Designing a minibinder against the exodeoxyribonuclease 7 small subunit

Let us begin with the surface the binder covers. It is a long, mostly helical stretch of the exodeoxyribonuclease 7 small subunit from Bacteroidota, where leucines and valines lie among charged and polar side chains. Our 73-residue minibinder lays its first helix along this surface and brings its second against the middle.

The target sequence is: MNKVNDDLTYQQALEELENIVEALEDETIPVDELAIKVKRASDLIEFCQAKLTETDEEVKKILTYLEDKTKK

The starting binder is: QFKAKRKRKKKRIKAKAKRKRKQISKEQKRLAKLVVLPQKVLDQFAPQAEEFNPLFLQLMEKMEKLQKKLQKK

Predicted structure:
């Protein structure tokens, strides 16, 4: 199941999320669309958070390797 | 001399990794700020959503989980 577009990048997801939040702030979203837009926002946040966590874990592995070299 | 060159290269790689982690931390804080208004919207409609729109109930649970993840260390 595709939660967001297959080709969606982190930057594109963040931009769409920011647009939804701005529309919520401006109260320009019709009441019958609010649930759909909040659902979309939650999916985008989940996508962005997962991408950031994945990248941070990769970078942490590099730092741990460099810091642990003195033990051996 | 070769040992000194390896130390400088290792130091550069470590600095790049630390800068990247700092950038990621800033982006995580940005996401945490962006979750606030959608959560407030859900909270404002929670009493009515329980009666009229089960999608809001599902969204409340999902957003609560996302907020916990974004505000964790």
């Amino acid at each position: 199941m595709n939660k967001v577009n297959d080709d969606l990048t982190y930057q594109q997801a963040l931009e769409e999320l920011e647009n939804i939040v701005e529309a919520l702030e401006d109260e320009t979203i019709p009441v019958d669309e609010l649930a759909i837009k909040v659902k979309r926002a939650s999916d985008l946040i989940e996508f962005c958070q997962a991408k950031l966590t994945e990248t941070d874990e990769e970078v942490k592995k590099i730092l741990t390797y460099l810091e642990d070299k003195t033990k051996k | 001399q070769f040992k000194a060159k390896r130390k400088r290269k290792k130091k550069r790689i470590k600095a790049k990794a630390k800068r990247k982690r700092k950038q990621i931390s800033k982006e995580q804080k940005r996401l945490a700020k962006l979750v606030v208004l959608p959560q407030k919207v859900l909270d404002q409609f929670a009493p009515q959503a329980e009666e009229f729109n089960p999608l809001f109930l599902q969204l409340m649970e999902k957003m609560e989980k996302l907020q916990k993840k974004l505000q964790k260390k």

All the structures and binding effects here come from computation, not measurement. Each candidate is made from the best design so far, the incumbent, and compared with it. Substitutions are always in the binder.

Candidate 1. The binder bearing R21Y, Q28M and V41A, all in the first helix, is predicted to fall far short of the incumbent. Binder R21 ordinarily forms a salt bridge with target D56 and lies against V59, K60 and L63, while binder Q28 meets target L52 and binder V41 only grazes the surface. Tyrosine cannot supply that charge pair, which may matter, but the candidate has no reliable placement from which to read new contacts.

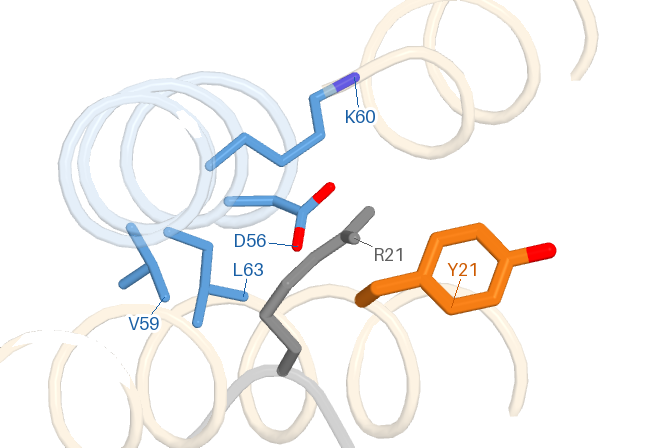
R21Y is overlaid on the earlier pose near target D56, V59, K60 and L63, with the old side chain gray, the new one orange and target residues blue. In every panel, a dashed line is a polar contact in that particular model; the description keeps to bonds found in a majority of the models.

Candidate 2. Modeling suggests that, with K20N and R21H, the binder loses much of its affinity. Asparagine hardly reaches target V59, where the lysine rested. Histidine hydrogen-bonds to target D56 but gives up arginine's salt bridge and packing, and binder K18 slips off target L63. This patch plausibly needs the reach or charge of the longer side chains.

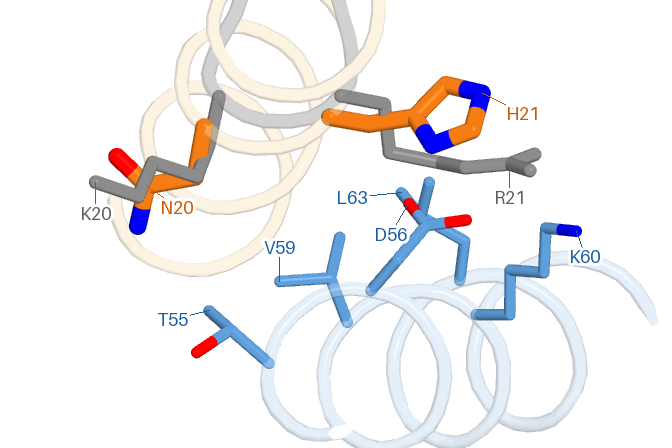
R21H and K20N are shown with target T55, D56, V59, K60 and L63.

Candidate 3. Following K10W, K18I and I24K, the binder is expected to bind far more weakly. In the incumbent, K10 hydrogen-bonds to the backbone of target L66, K18 touches target L63, and I24 nestles among target L52, T55 and D56. Putting a charge into that last site could be costly, but the modeled arrangement is too uncertain to tell us.

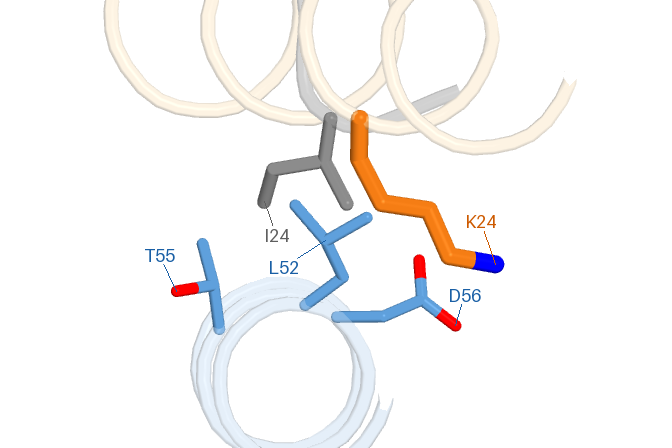
I24K is shown with target L52, T55 and D56.

Candidate 4. Relative to the incumbent, a design with L31A, L34V and F56M is predicted to bind far worse. Binder L31 covers target C48, Q49 and L52, binder L34 covers target L17, E18 and V21, and F56, on the binder's second helix, touches target A35. No dependable pose emerges, so we can only suspect that shortening both leucines removes useful nonpolar packing.

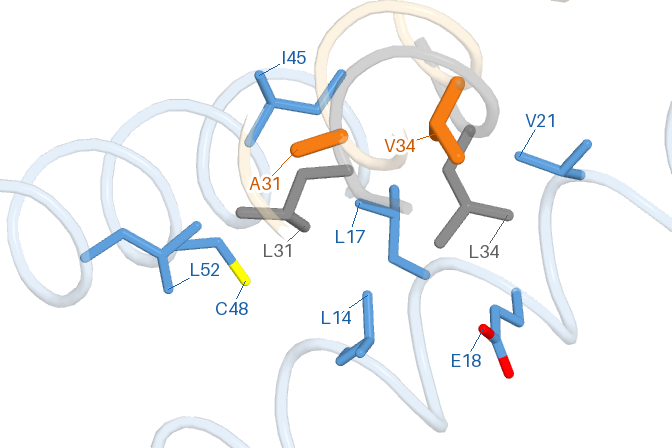
L34V and L31A appear among target L17, E18, V21, C48 and L52.

Candidate 5. Taken as a set, I13M, I24F and E27V appear in the model to disfavor binding strongly. The original I13 touches target L66, while binder I24 and E27 share target L52. A rigid ring may fit poorly where isoleucine sat, although the new contacts cannot be assigned with confidence. The starting design remains our incumbent.

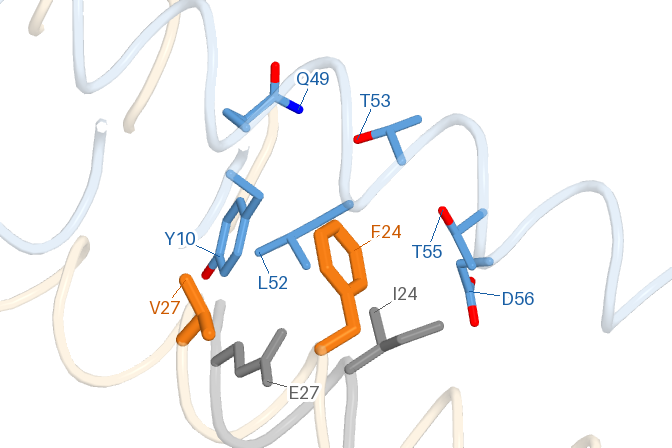
I24F and E27V are overlaid on the earlier pose beside target Y10, L52, T55 and D56.

Candidate 6. The binder with K10R, P38I and F45Y is predicted to outbind the incumbent, and all three substitutions carry forward. Where proline touched target V21 and L24, isoleucine spans V21 and V38, and it also restores a backbone amide hydrogen to the helix. Tyrosine keeps the contact with target L34, adds V31 and hydrogen-bonds to the backbone of I29. Arginine stays on target L66 without lysine's hydrogen bond. A more regular helix and the new hydroxyl could each help, but we cannot separate them.

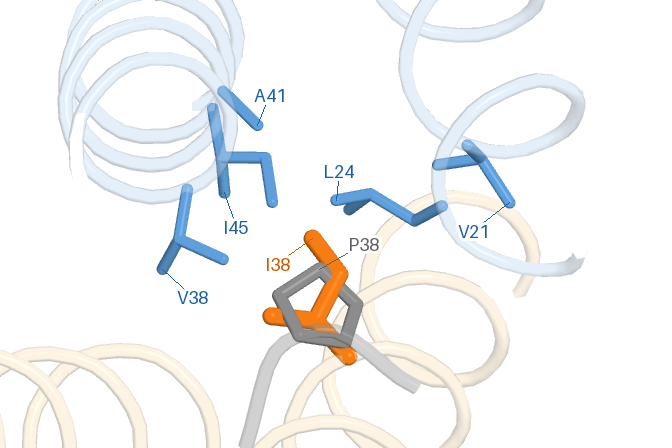
P38I is shown with target V21, L24, V38, A41 and I45.

Candidate 7. The binder bearing K14M and Q58R performs about like the incumbent in the prediction, and neither substitution is kept. Methionine touches target L66 as well as the L63 that lysine already met. Binder position 58, on the second helix, makes no lasting contact with either side chain, which fits the lack of change.

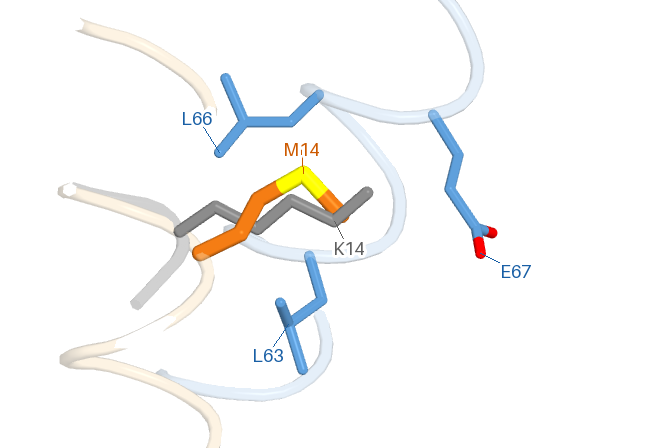
K14M appears beside target L63, L66 and E67.

Candidate 8. With L31R, A49M and F52L, modeling suggests a large loss of affinity. Arginine leaves leucine's contact with target C48 to lie against L14 and Q49 and hydrogen-bond to Y10. Methionine, in the binder's loop, newly reaches target V31 and L34, while binder position 52 stays unengaged. Elsewhere, binder R30 loses its salt bridge to target E18. One reading is that a charge at 31 disturbs the fit more than the added contacts repay.

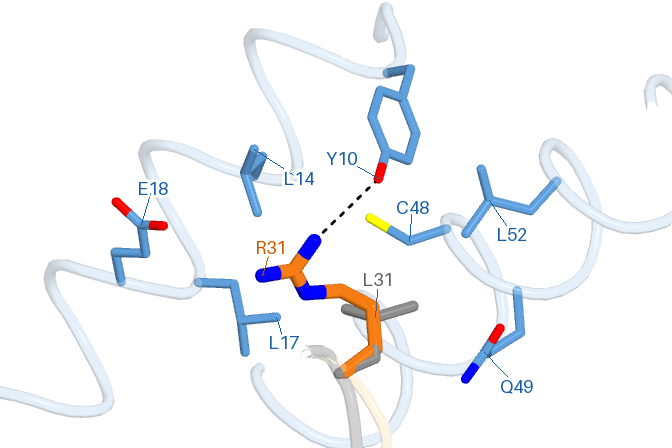
L31R is shown with target Y10, L14, C48 and Q49.

Candidate 9. After R21K, I24F and L34A, computed binding is much weaker. Lysine keeps the positive charge yet only brushes target D56 and K60, losing the salt bridge. Phenylalanine retains target L52 and D56 but drops T55, and alanine scarcely reaches target L17 and V21. Any of these losses could contribute, and charge alone does not reproduce arginine's contacts here.

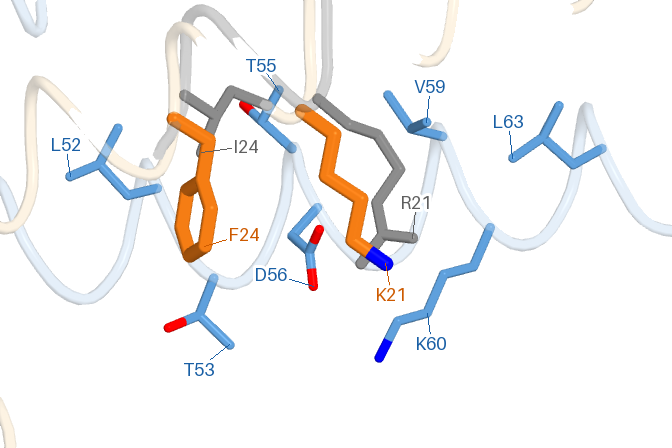
R21K and I24F appear with target L52, T55, D56, V59 and K60.

Candidate 10. Against the incumbent, a design with Q28F, L37R and K62I is expected to bind better, and it takes over. Phenylalanine offers target L52 a broader nonpolar face than glutamine did. Arginine preserves leucine's contact with target V21 and adds a salt bridge to E25. On the second helix, isoleucine surrenders lysine's salt bridges to target D43 and E46, but escapes the like charge of target K39 and packs against S42, I45 and E46. Where a charge sits may matter more than simply having salt bridges.

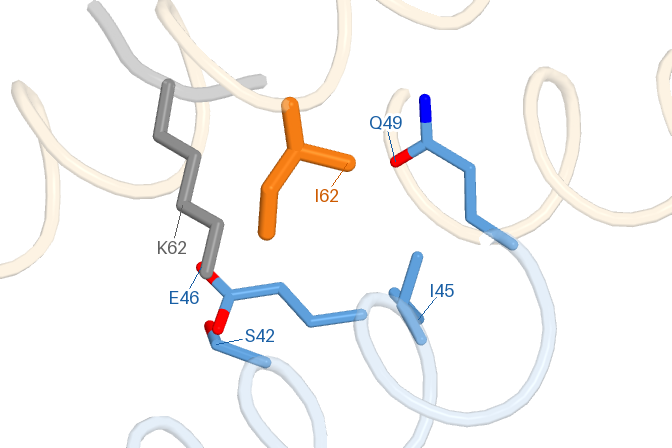
K62I is shown near target S42, I45, E46 and Q49, with the old binder laid onto the new pose.

Candidate 11. Taken together, A17H and F28Y appear neutral for predicted binding, so the incumbent stays. Histidine extends alanine's contact with target L63 to V59 and I62. Tyrosine remains on target L52 and hydrogen-bonds to T53. These gains may be offset as binder L31 leaves target L52 and binder I38 leaves target L24.

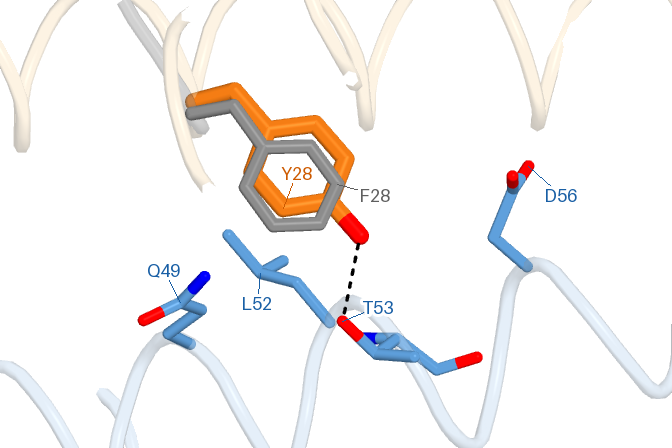
F28Y appears beside target Q49, L52, T53 and D56.

Candidate 12. The binder with R30Y, I38Y and L42Q trails the incumbent by a wide computed margin. At binder position 30, the salt bridge to target E18 becomes a hydrogen bond. Tyrosine at 38 keeps target L24 and V38 but loses V21, and glutamine abandons leucine's hold on target V38. The likely lesson is that this nonpolar patch prefers aliphatic partners, although the lost charge pair may count too.

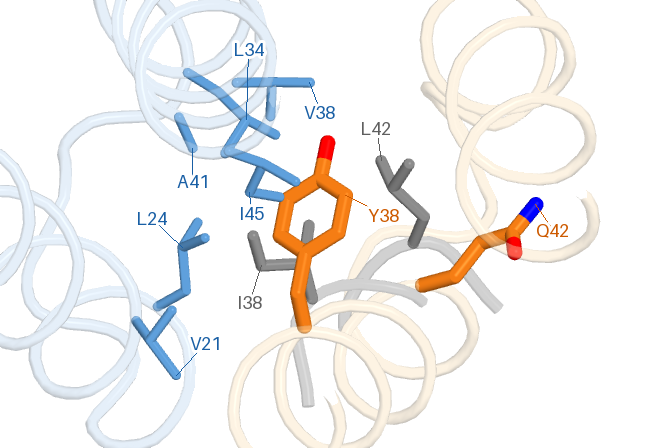
I38Y and L42Q are shown with target V21, L24, L34 and V38.

Candidate 13. The binder bearing Q58R and K69S is predicted to outperform the incumbent and replaces it. By now binder Q58 hydrogen-bonds to target K39, D43 and E46, and arginine instead forms salt bridges with the two acids. Serine largely withdraws from target T53. Recall that Q58R made no steady contact in candidate 7, when binder K62 occupied those same acids. Removing that lysine may have opened the site, though K69S could share the credit.

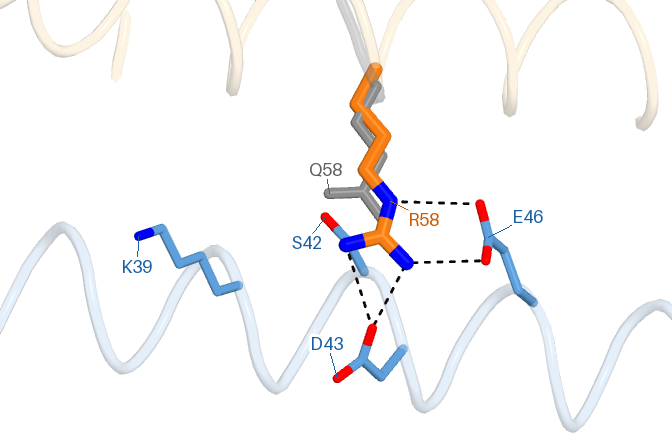
Q58R is shown with target K39, S42, D43 and E46.

Candidate 14. Modeling suggests that, with L34F and E64A, the binder roughly retains its affinity, and the incumbent stands. Phenylalanine covers target L17, E18 and V21 just as leucine does, and binder position 64 has no steady contact before or after. Target E18 exchanges binder R30 for R37 as its salt-bridge partner, perhaps an even trade.

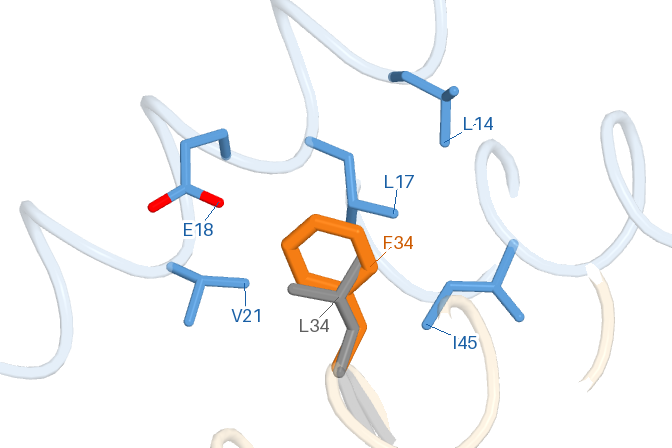
L34F appears among target L14, L17, E18, V21 and I45.

Candidate 15. Following A17L and L34F, the binder is expected to bind about as strongly as before, and neither is adopted. Leucine reaches beyond target L63 to V59 and I62, while phenylalanine again preserves the old contacts. Binder K20 leaves target V59, so the added bulk may partly just redistribute the packing.

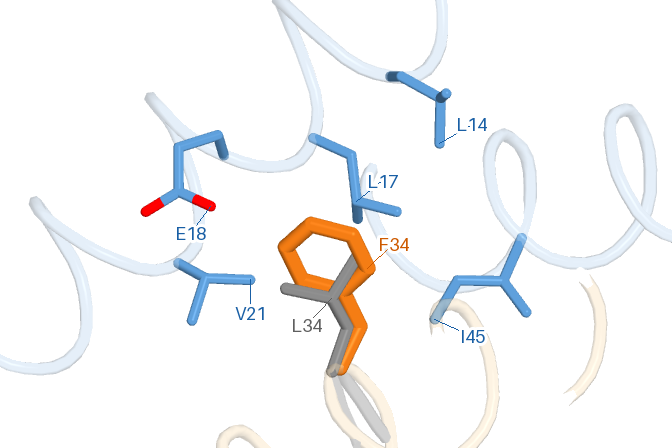
L34F in this candidate is shown with target L14, L17, E18, V21 and I45.

Candidate 16. Relative to the incumbent, a design with I24L, F28P and R37Y is predicted to bind far worse. Leucine loses isoleucine's contact with target L52, and proline keeps L52 but loses Q49. Tyrosine still lies against target V21 and E25, without the salt bridge. A proline in mid-helix may also distort the backbone that presents these side chains.

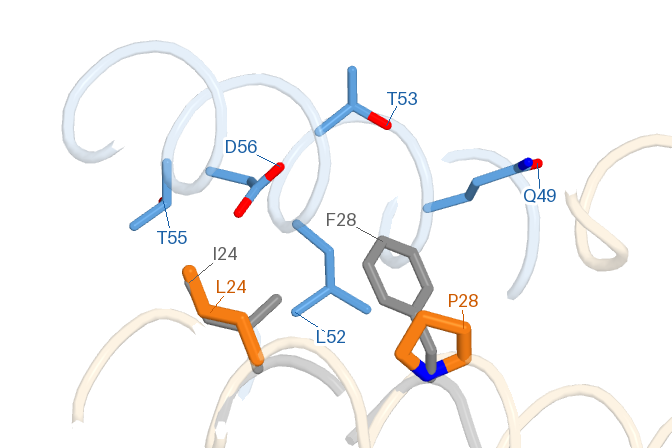
I24L and F28P appear with target Q49, L52, T53, T55 and D56.

The best design overall is therefore candidate 13, carrying K10R, Q28F, L37R, P38I, F45Y, Q58R, K62I and K69S. It is predicted to bind far better than the start, with a confidently modeled interface.

Its sequence is: QFKAKRKRKRKRIKAKAKRKRKQISKEFKRLAKLVVRIQKVLDQYAPQAEEFNPLFLRLMEIMEKLQKSLQKK

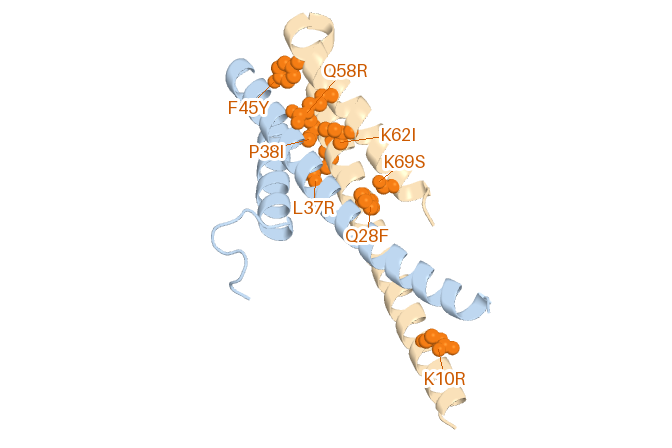
The final complex has the target in pale blue, the binder in pale orange, and side chains that differ from the start as orange spheres.

So what does this target want? Substitutions always came in groups, so each preference is an inference. The predictions favor a long nonpolar seam: binder I24 and F28 on target L52, binder L31 on target C48, binder L34, I38 and L42 across target L17, V21, L24 and V38, binder Y45 on target L34, and binder I62 on target I45. Alongside it they favor arginines that reach the target's acids, with binder R21 meeting D56, R30 meeting E18, R37 meeting E25, and R58 meeting D43 and E46 when position 62 is isoleucine.

The models tolerate a larger side chain at binder position 17, tyrosine at 28 and phenylalanine at 34, without clear benefit. They disfavor every candidate that replaces R21, I24 or L31, shrinks L34, puts proline at 28, or brings polar groups to 38 and 42. What they favor overall is an unbroken helix with well-fitted nonpolar side chains, flanked by long positive ones within reach of the target's acids.